User: The target is an acyl-CoA thioester hydrolase from Alphaproteobacteria.

Target sequence: MTVRQPAPFRSDLMALEPEWIDYNGHLNLAYYHVLFDRGIDGLFDAVGLGEAYRASRGMTTYSVETHVCYLREVPPGSLVRVTAQIVGLDAKRLHVFQEMFHEDGWRAATLEGLSLSIDQRGDRPRAAPFPDDVYQRIAAMAAEHARLPRPDRMGRRIPLVQA

Starting minibinder: DEVLSRWFREIRVEPEELPGGRTRQTLTLTDLDGNVLRVSFVFDSPEFSRRGRQLSPDALLIIVQSLRGAVEEWIFERD

Predicted structure:
Amino acid sequence: MTVRQPAPFRSDLMALEPEWIDYNGHLNLAYYHVLFDRGIDGLFDAVGLGEAYRASRGMTTYSVETHVCYLREVPPGSLVRVTAQIVGLDAKRLHVFQEMFHEDGWRAATLEGLSLSIDQRGDRPRAAPFPDDVYQRIAAMAAEHARLPRPDRMGRRIPLVQA
Amino acid sequence: DEVLSRWFREIRVEPEELPGGRTRQTLTLTDLDGNVLRVSFVFDSPEFSRRGRQLSPDALLIIVQSLRGAVEEWIFERD
């Protein structure tokens, strides 16, 4: 019997576009978000939430809350990688924690995001449960990720406040 | 900022000082129907905090557009 160590989802390395460098000579703060977004595409594809999902099911996900920590400047010419760990799931909500790593191994930023399952088929978008097949794929990945350590920046001073 | 105001009737920015020269900015964006998107940024050094205070409307638009489904779906369906 082999016990595999769990791992978060990992993107391929991504290059910065030259025009993303601001006048200070580092990655513009907005483009950290673009890289996080591109970096999670593979996770969404793997669980059935990718582009084809919207086209075939008339459903999507909306971001409803994000919390980003900027930890370190990313210089021009860098390659970065995004990791993603599912940290919560229910019938219609998906909670993911992402980290951005420079190619040399240091962490540049974190992103904690909460997304809502949306049915677009009516006269207006509405929150709706994930379809059963998609939910099961997400739940399977979430179960693998539940064996990972809790992320170290999850719940820091930003948004664990109960309303 | 003119583009954002066509789709959001309110954008509230709440800065907050944190220990060690760090800062937080919390943005609450309310669309024309009252739906709310919440985005917060932690700038984990004095240097990042200075950069965060210079965040332009164009940069904010890029950030909001990078969120899955939020802005494009809201804007086009509200029109």

Advisor: Every structure here, and every gain, loss or neutral effect, is a computational estimate rather than a measurement.

User: In the first trial, would L37F+E47L be a gain or a loss for binding? The binder's L37 rests on target V64, and its E47 sits near the like-charged target E73.

Advisor: A predicted loss, so the starting design remains the parent. F37 only grazes target S63 and V64, while L47 meets target R72. Binder R51 also loses its bonds to target D22 and L27. Weaker packing may outweigh any relief from repulsion, but neither swap can be blamed alone.

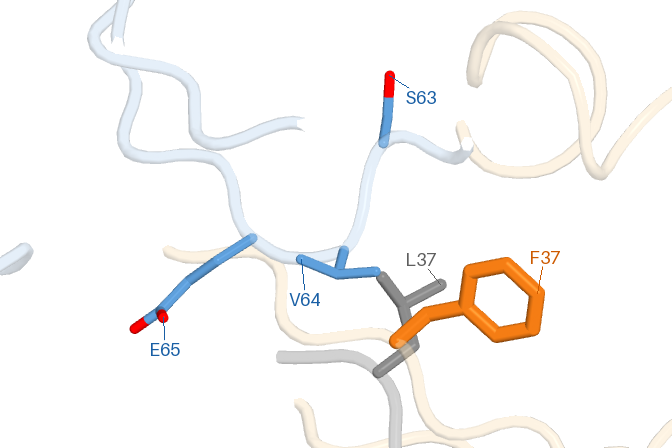
L37F near target S63, V64 and E65, with the old side chain gray, the new one orange and target residues blue. In every panel, a dashed line is a polar contact in that particular model; the text goes by what most predictions agree on, which may be fewer bonds.

User: Does D44E reduce affinity? This binder loop residue bonds backbone to backbone with target Y70, touches L71 and forms a salt bridge with R153.

Advisor: No, predicted affinity seems steady, and the parent stays. E44 keeps those contacts and adds packing on target Y70, though binder L67 and R68 lose some of theirs. Either acid apparently reaches target R153.

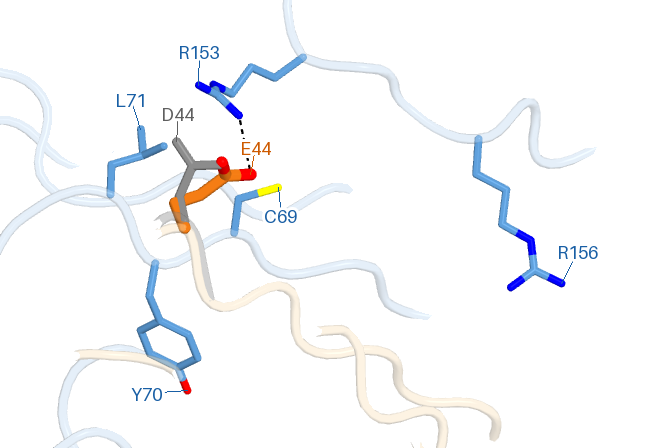
D44E beside target Y70, L71 and R153.

User: Is F48M favourable? Binder F48, on the second helix, lies against target L29 and the stretch from Y70 to E73.

Advisor: Yes, it is predicted to be favourable, and it becomes the parent. M48 keeps target Y70, R72 and E73 but leaves L29 and L71, while binder D44 picks up target C69. A flexible chain may fit here more easily than a rigid ring.

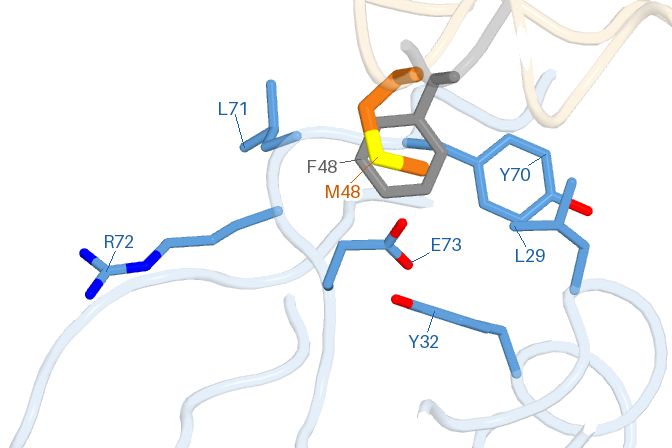
F48M among target L29, Y70, R72 and E73.

User: Would V39I be a gain or a loss? Binder V39, on the third strand, only brushes target T66.

Advisor: A computed gain, and it is carried forward. I39 is just as marginal against target T66, so the contacts don't explain the improvement.

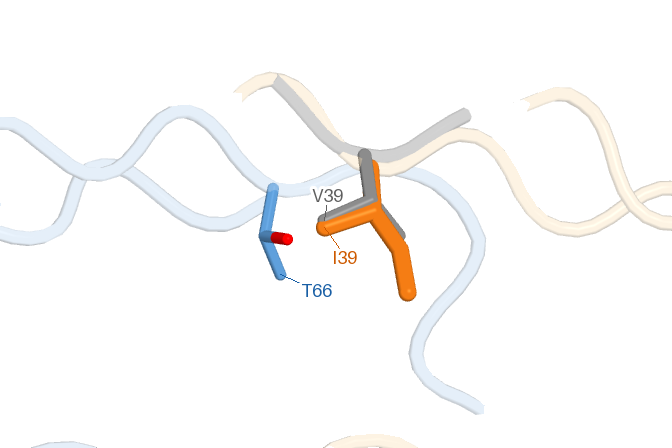
V39I near target T66.

User: Does L67A reduce affinity? Binder L67 sits in a loop, against target S63.

Advisor: Yes, predicted affinity falls sharply, so the swap is dropped. A67 has no lasting target contact, and the binder docks differently. Leucine's bulk may brace this loop in its binding shape.

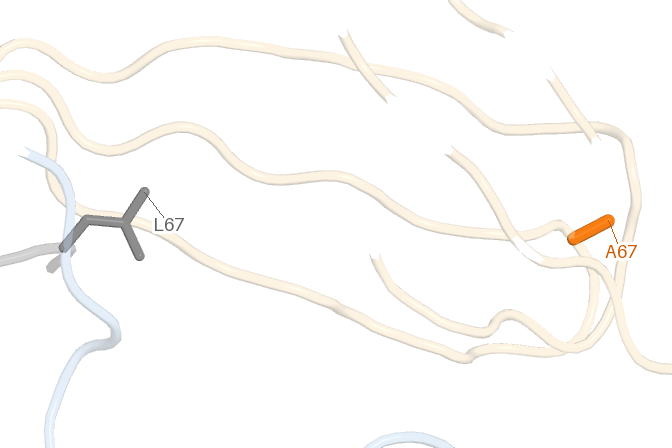
L67A with the earlier binder laid onto the variant's pose, and no target residue close enough to draw.

User: Is E73N favourable? The binder's E73, on the fourth helix, hydrogen-bonds to target Q120.

Advisor: Neutral in the predictions, so the parent stays. N73 leans on target Y62 instead, and binder R78 comes near the like-charged target R124. The bond to Q120 seems dispensable.

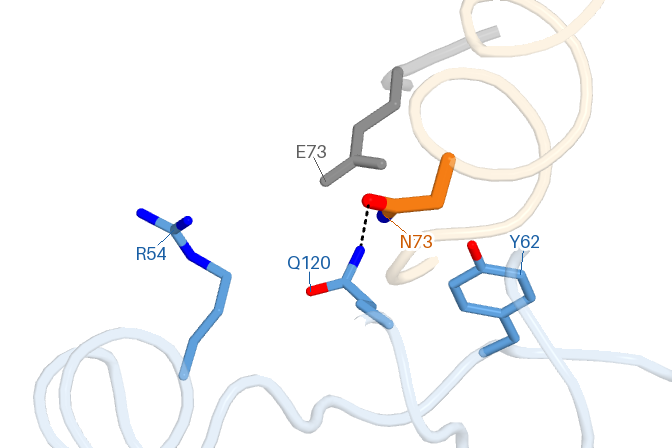
E73N near target R54, Y62 and Q120.

User: Would S40V+F41L be a gain or a loss? On the third strand, binder S40 pairs its backbone with target T66 and V68, and both touches and hydrogen-bonds to H67. Binder F41 contacts target H33 and Y70.

Advisor: A predicted gain, and both swaps enter the parent. V40 retains the pairing and packing without the hydrogen bond to target H67, while L41 keeps only target Y70. Valine favours strands and may steady the paired edge, but the credit cannot be divided between the swaps.

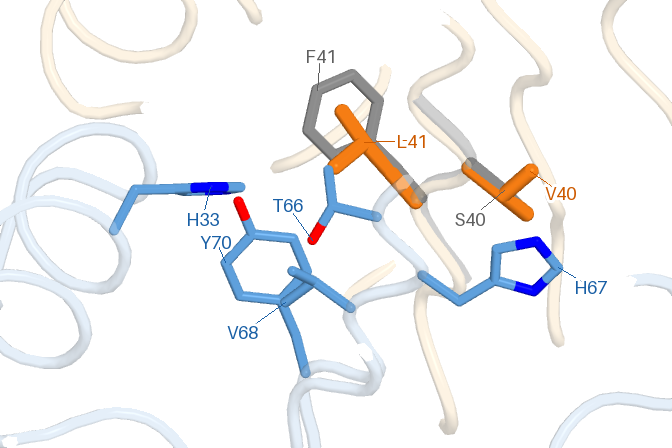
S40V+F41L beside target H33, T66, H67, V68 and Y70.

User: Does D44E+W74Y reduce affinity? Binder D44 now touches target C69 as well as Y70, L71 and R153, and binder W74 rests on target Y62.

Advisor: No, computed affinity seems steady, and neither swap is kept. E44 holds the backbone bond and salt bridge, trading packing on target C69 for Y70. Y74 has no consistent contact, and binder E73 lets go of target R54 and Y62, which suggests the fourth helix contributes modestly.

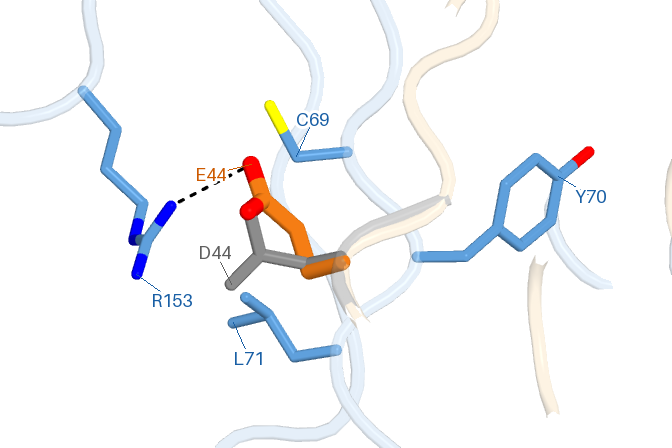
D44E beside target C69, Y70, L71 and R153.

User: Is R68N favourable? Binder R68, in a loop, forms a salt bridge with target D41, lies on F44 and hydrogen-bonds to S63 through its backbone.

Advisor: No, it is predicted to be strongly unfavourable and is dropped. No reliable docking emerges, so the new contacts are unknown. Short, uncharged asparagine probably can neither reach across target F44 nor satisfy the acidic patch beside it.

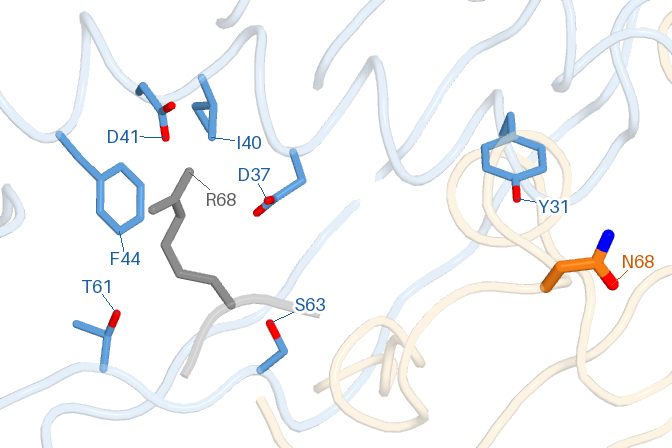
R68N laid onto the earlier design's pose, near target D37, D41, F44 and S63.

User: Would E73N be a gain or a loss on the current parent? Here binder E73 has a salt bridge to target R54, packing on Y62 and a hydrogen bond to Q120.

Advisor: Neither one, by prediction, so nothing changes. N73 both touches and hydrogen-bonds to target Y62, which may make up for the lost partners.

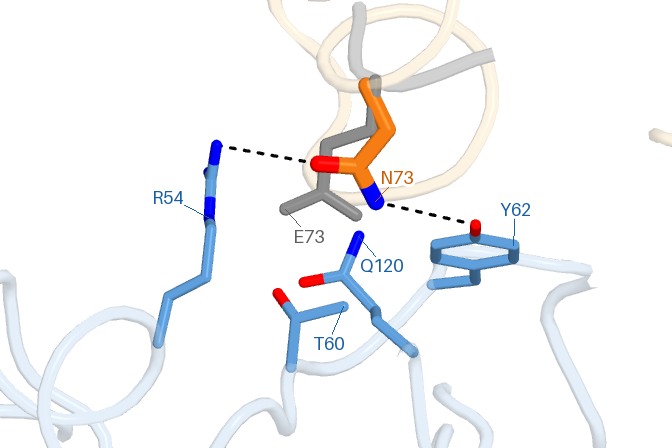
E73N among target R54, Y62 and Q120.

User: Does R51Q+I62V reduce affinity? Binder R51, on the second helix, forms salt bridges with target D22 and E73, bonds to the L27 backbone and touches L29. Binder I62, on the third helix, contacts target A30 and Y31.

Advisor: No, modelled affinity seems steady, and the parent stays. Q51 lies against target N24, L29 and E73, hydrogen-bonding to the last, while V62 preserves isoleucine's contacts. A neutral polar bond may be enough in place of the salt bridges.

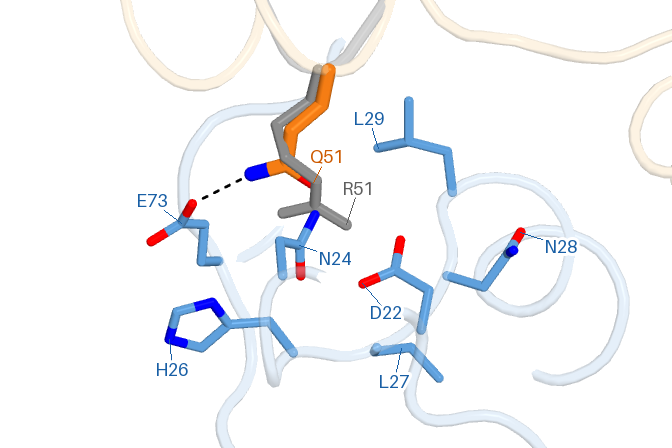
R51Q near target D22, N24, L29 and E73.

User: Is R68K+W74Y favourable? Binder R68 engages target D41, F44 and S63, and binder W74 sits on target Y62.

Advisor: The prediction is neutral, so neither is adopted. K68 keeps arginine's contacts and adds a salt bridge to target D37, while Y74 merely skims target Y62 and P125. Unlike asparagine, lysine retains the length and charge this patch seems to need.

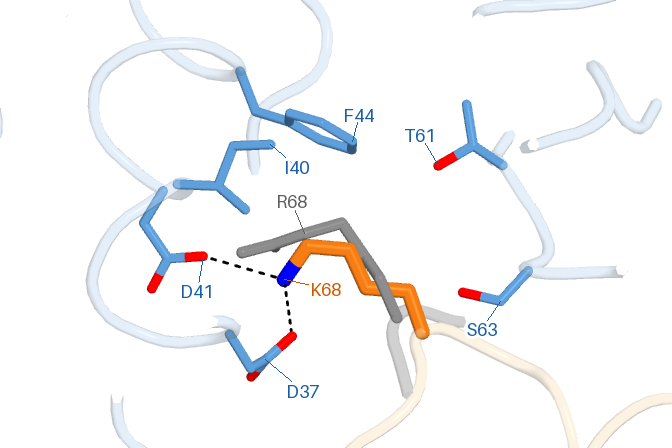
R68K among target D37, D41, F44 and S63.

User: Would R51Q alone be a gain or a loss? It removes the arginine that contacts target D22, L27, L29 and E73.

Advisor: Neither is predicted, and R51 stays. Q51 still touches target L29 and hydrogen-bonds to target E73, while binder E72 gains a salt bridge to target R54. A positive charge looks optional at position 51.

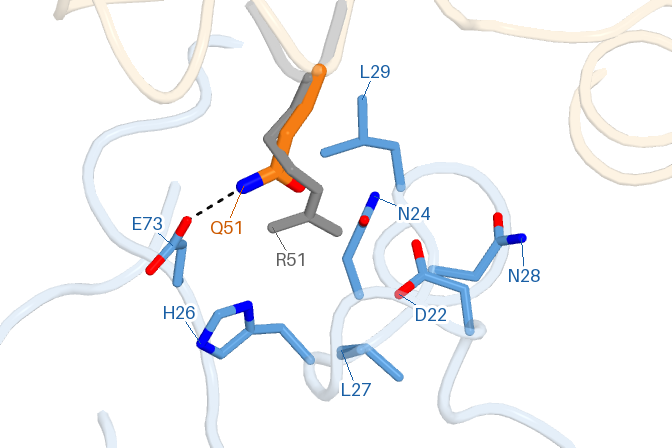
R51Q beside target D22, L27, L29 and E73.

User: Does F43V reduce affinity? Binder F43, on the third strand, presses against target L29 and Y70.

Advisor: Yes, predicted affinity seems to decrease, so F43 stays. V43 hardly reaches either residue, and binder R51 loses its salt bridge to target D22. Valine is probably too small to cover this hydrophobic patch.

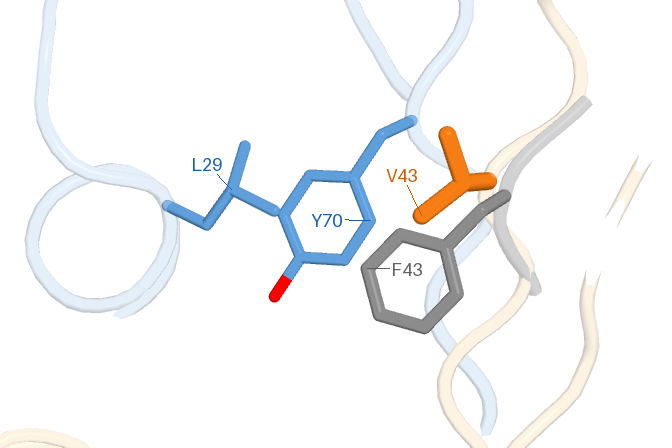
F43V facing target L29 and Y70.

User: Is D44E alone favourable on this parent? Binder D44 contacts target C69, Y70, L71 and R153.

Advisor: It is computed to be neutral, so D44 stays. E44 again shifts packing from target C69 to Y70 and keeps the backbone bond and salt bridge. The acid's length seems to matter little.

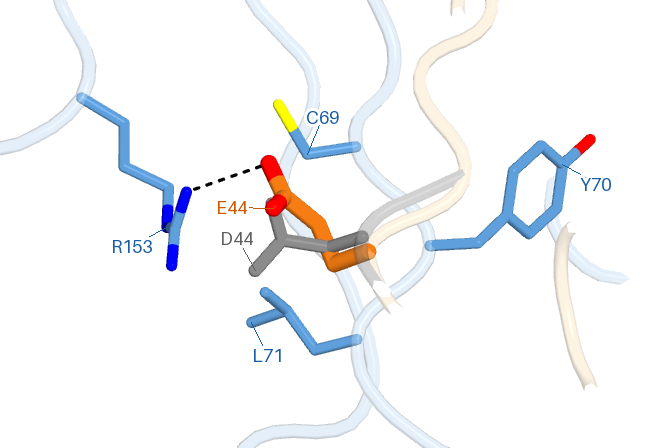
D44E near target C69, Y70, L71 and R153.

User: Would R68K alone be a gain or a loss? The arginine holds target D41, F44 and S63.

Advisor: Neither one in the model, and R68 stays. K68 maintains those contacts and also engages target D37 through packing, a salt bridge and a bond to its backbone. The extra contacts bring no evident benefit, suggesting either long, positive side chain serves.

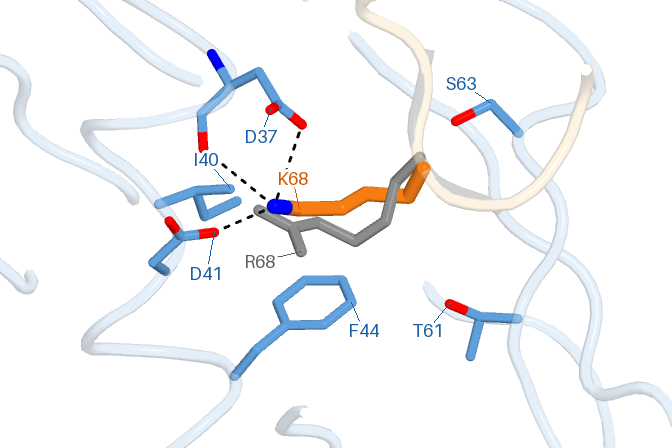
R68K beside target D37, D41, F44 and S63.

User: Does I62V alone reduce affinity? Binder I62 lies on target A30 and Y31.

Advisor: No, predicted affinity seems steady, and the parent stays. V62 reaches both residues, so isoleucine's extra carbon appears unnecessary.

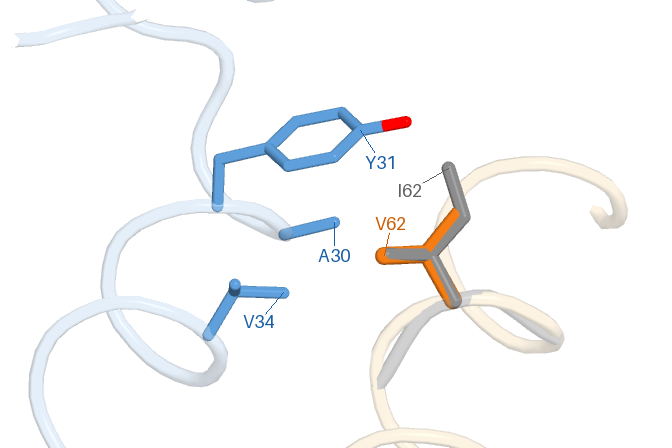
I62V near target A30, Y31 and V34.

User: Which design is best overall?

Advisor: The one carrying V39I+S40V+F41L+F48M. It is predicted to bind far better than the start, with a confidently modelled interface.

Final sequence: DEVLSRWFREIRVEPEELPGGRTRQTLTLTDLDGNVLRIVLVFDSPEMSRRGRQLSPDALLIIVQSLRGAVEEWIFERD

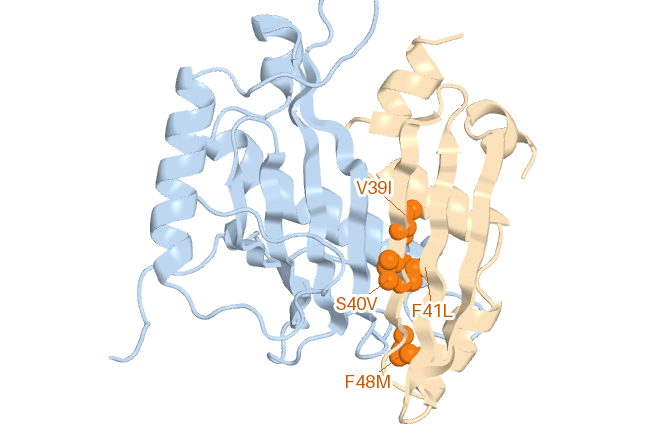
The whole final complex, with the target pale blue, the binder pale orange and side chains that differ from the start as orange spheres.

User: What does this target want from a binder?

Advisor: The predictions favour a strand, binder positions 38 to 44, pairing its backbone with target V64, T66, V68 and Y70. Along it they prefer isoleucine at 39, valine at 40 together with leucine at 41, and a large hydrophobic side chain at 43 to cover target L29 and Y70. Nearby, methionine does better than phenylalanine at 48.

They also favour a loop with leucine's bulk at 67 and a long, positive residue at 68, arginine or lysine, facing target D37, D41 and F44. Between the strand and this loop, binder I62, I63 and S66 cover the target helix from A30 to V34.

There is more freedom elsewhere: either acid at 44, arginine or glutamine at 51, isoleucine or valine at 62, and glutamate or asparagine at 73. The predictions weigh against L37F+E47L and F43V, and most heavily against shrinking position 67 to alanine or replacing 68 with short, neutral asparagine.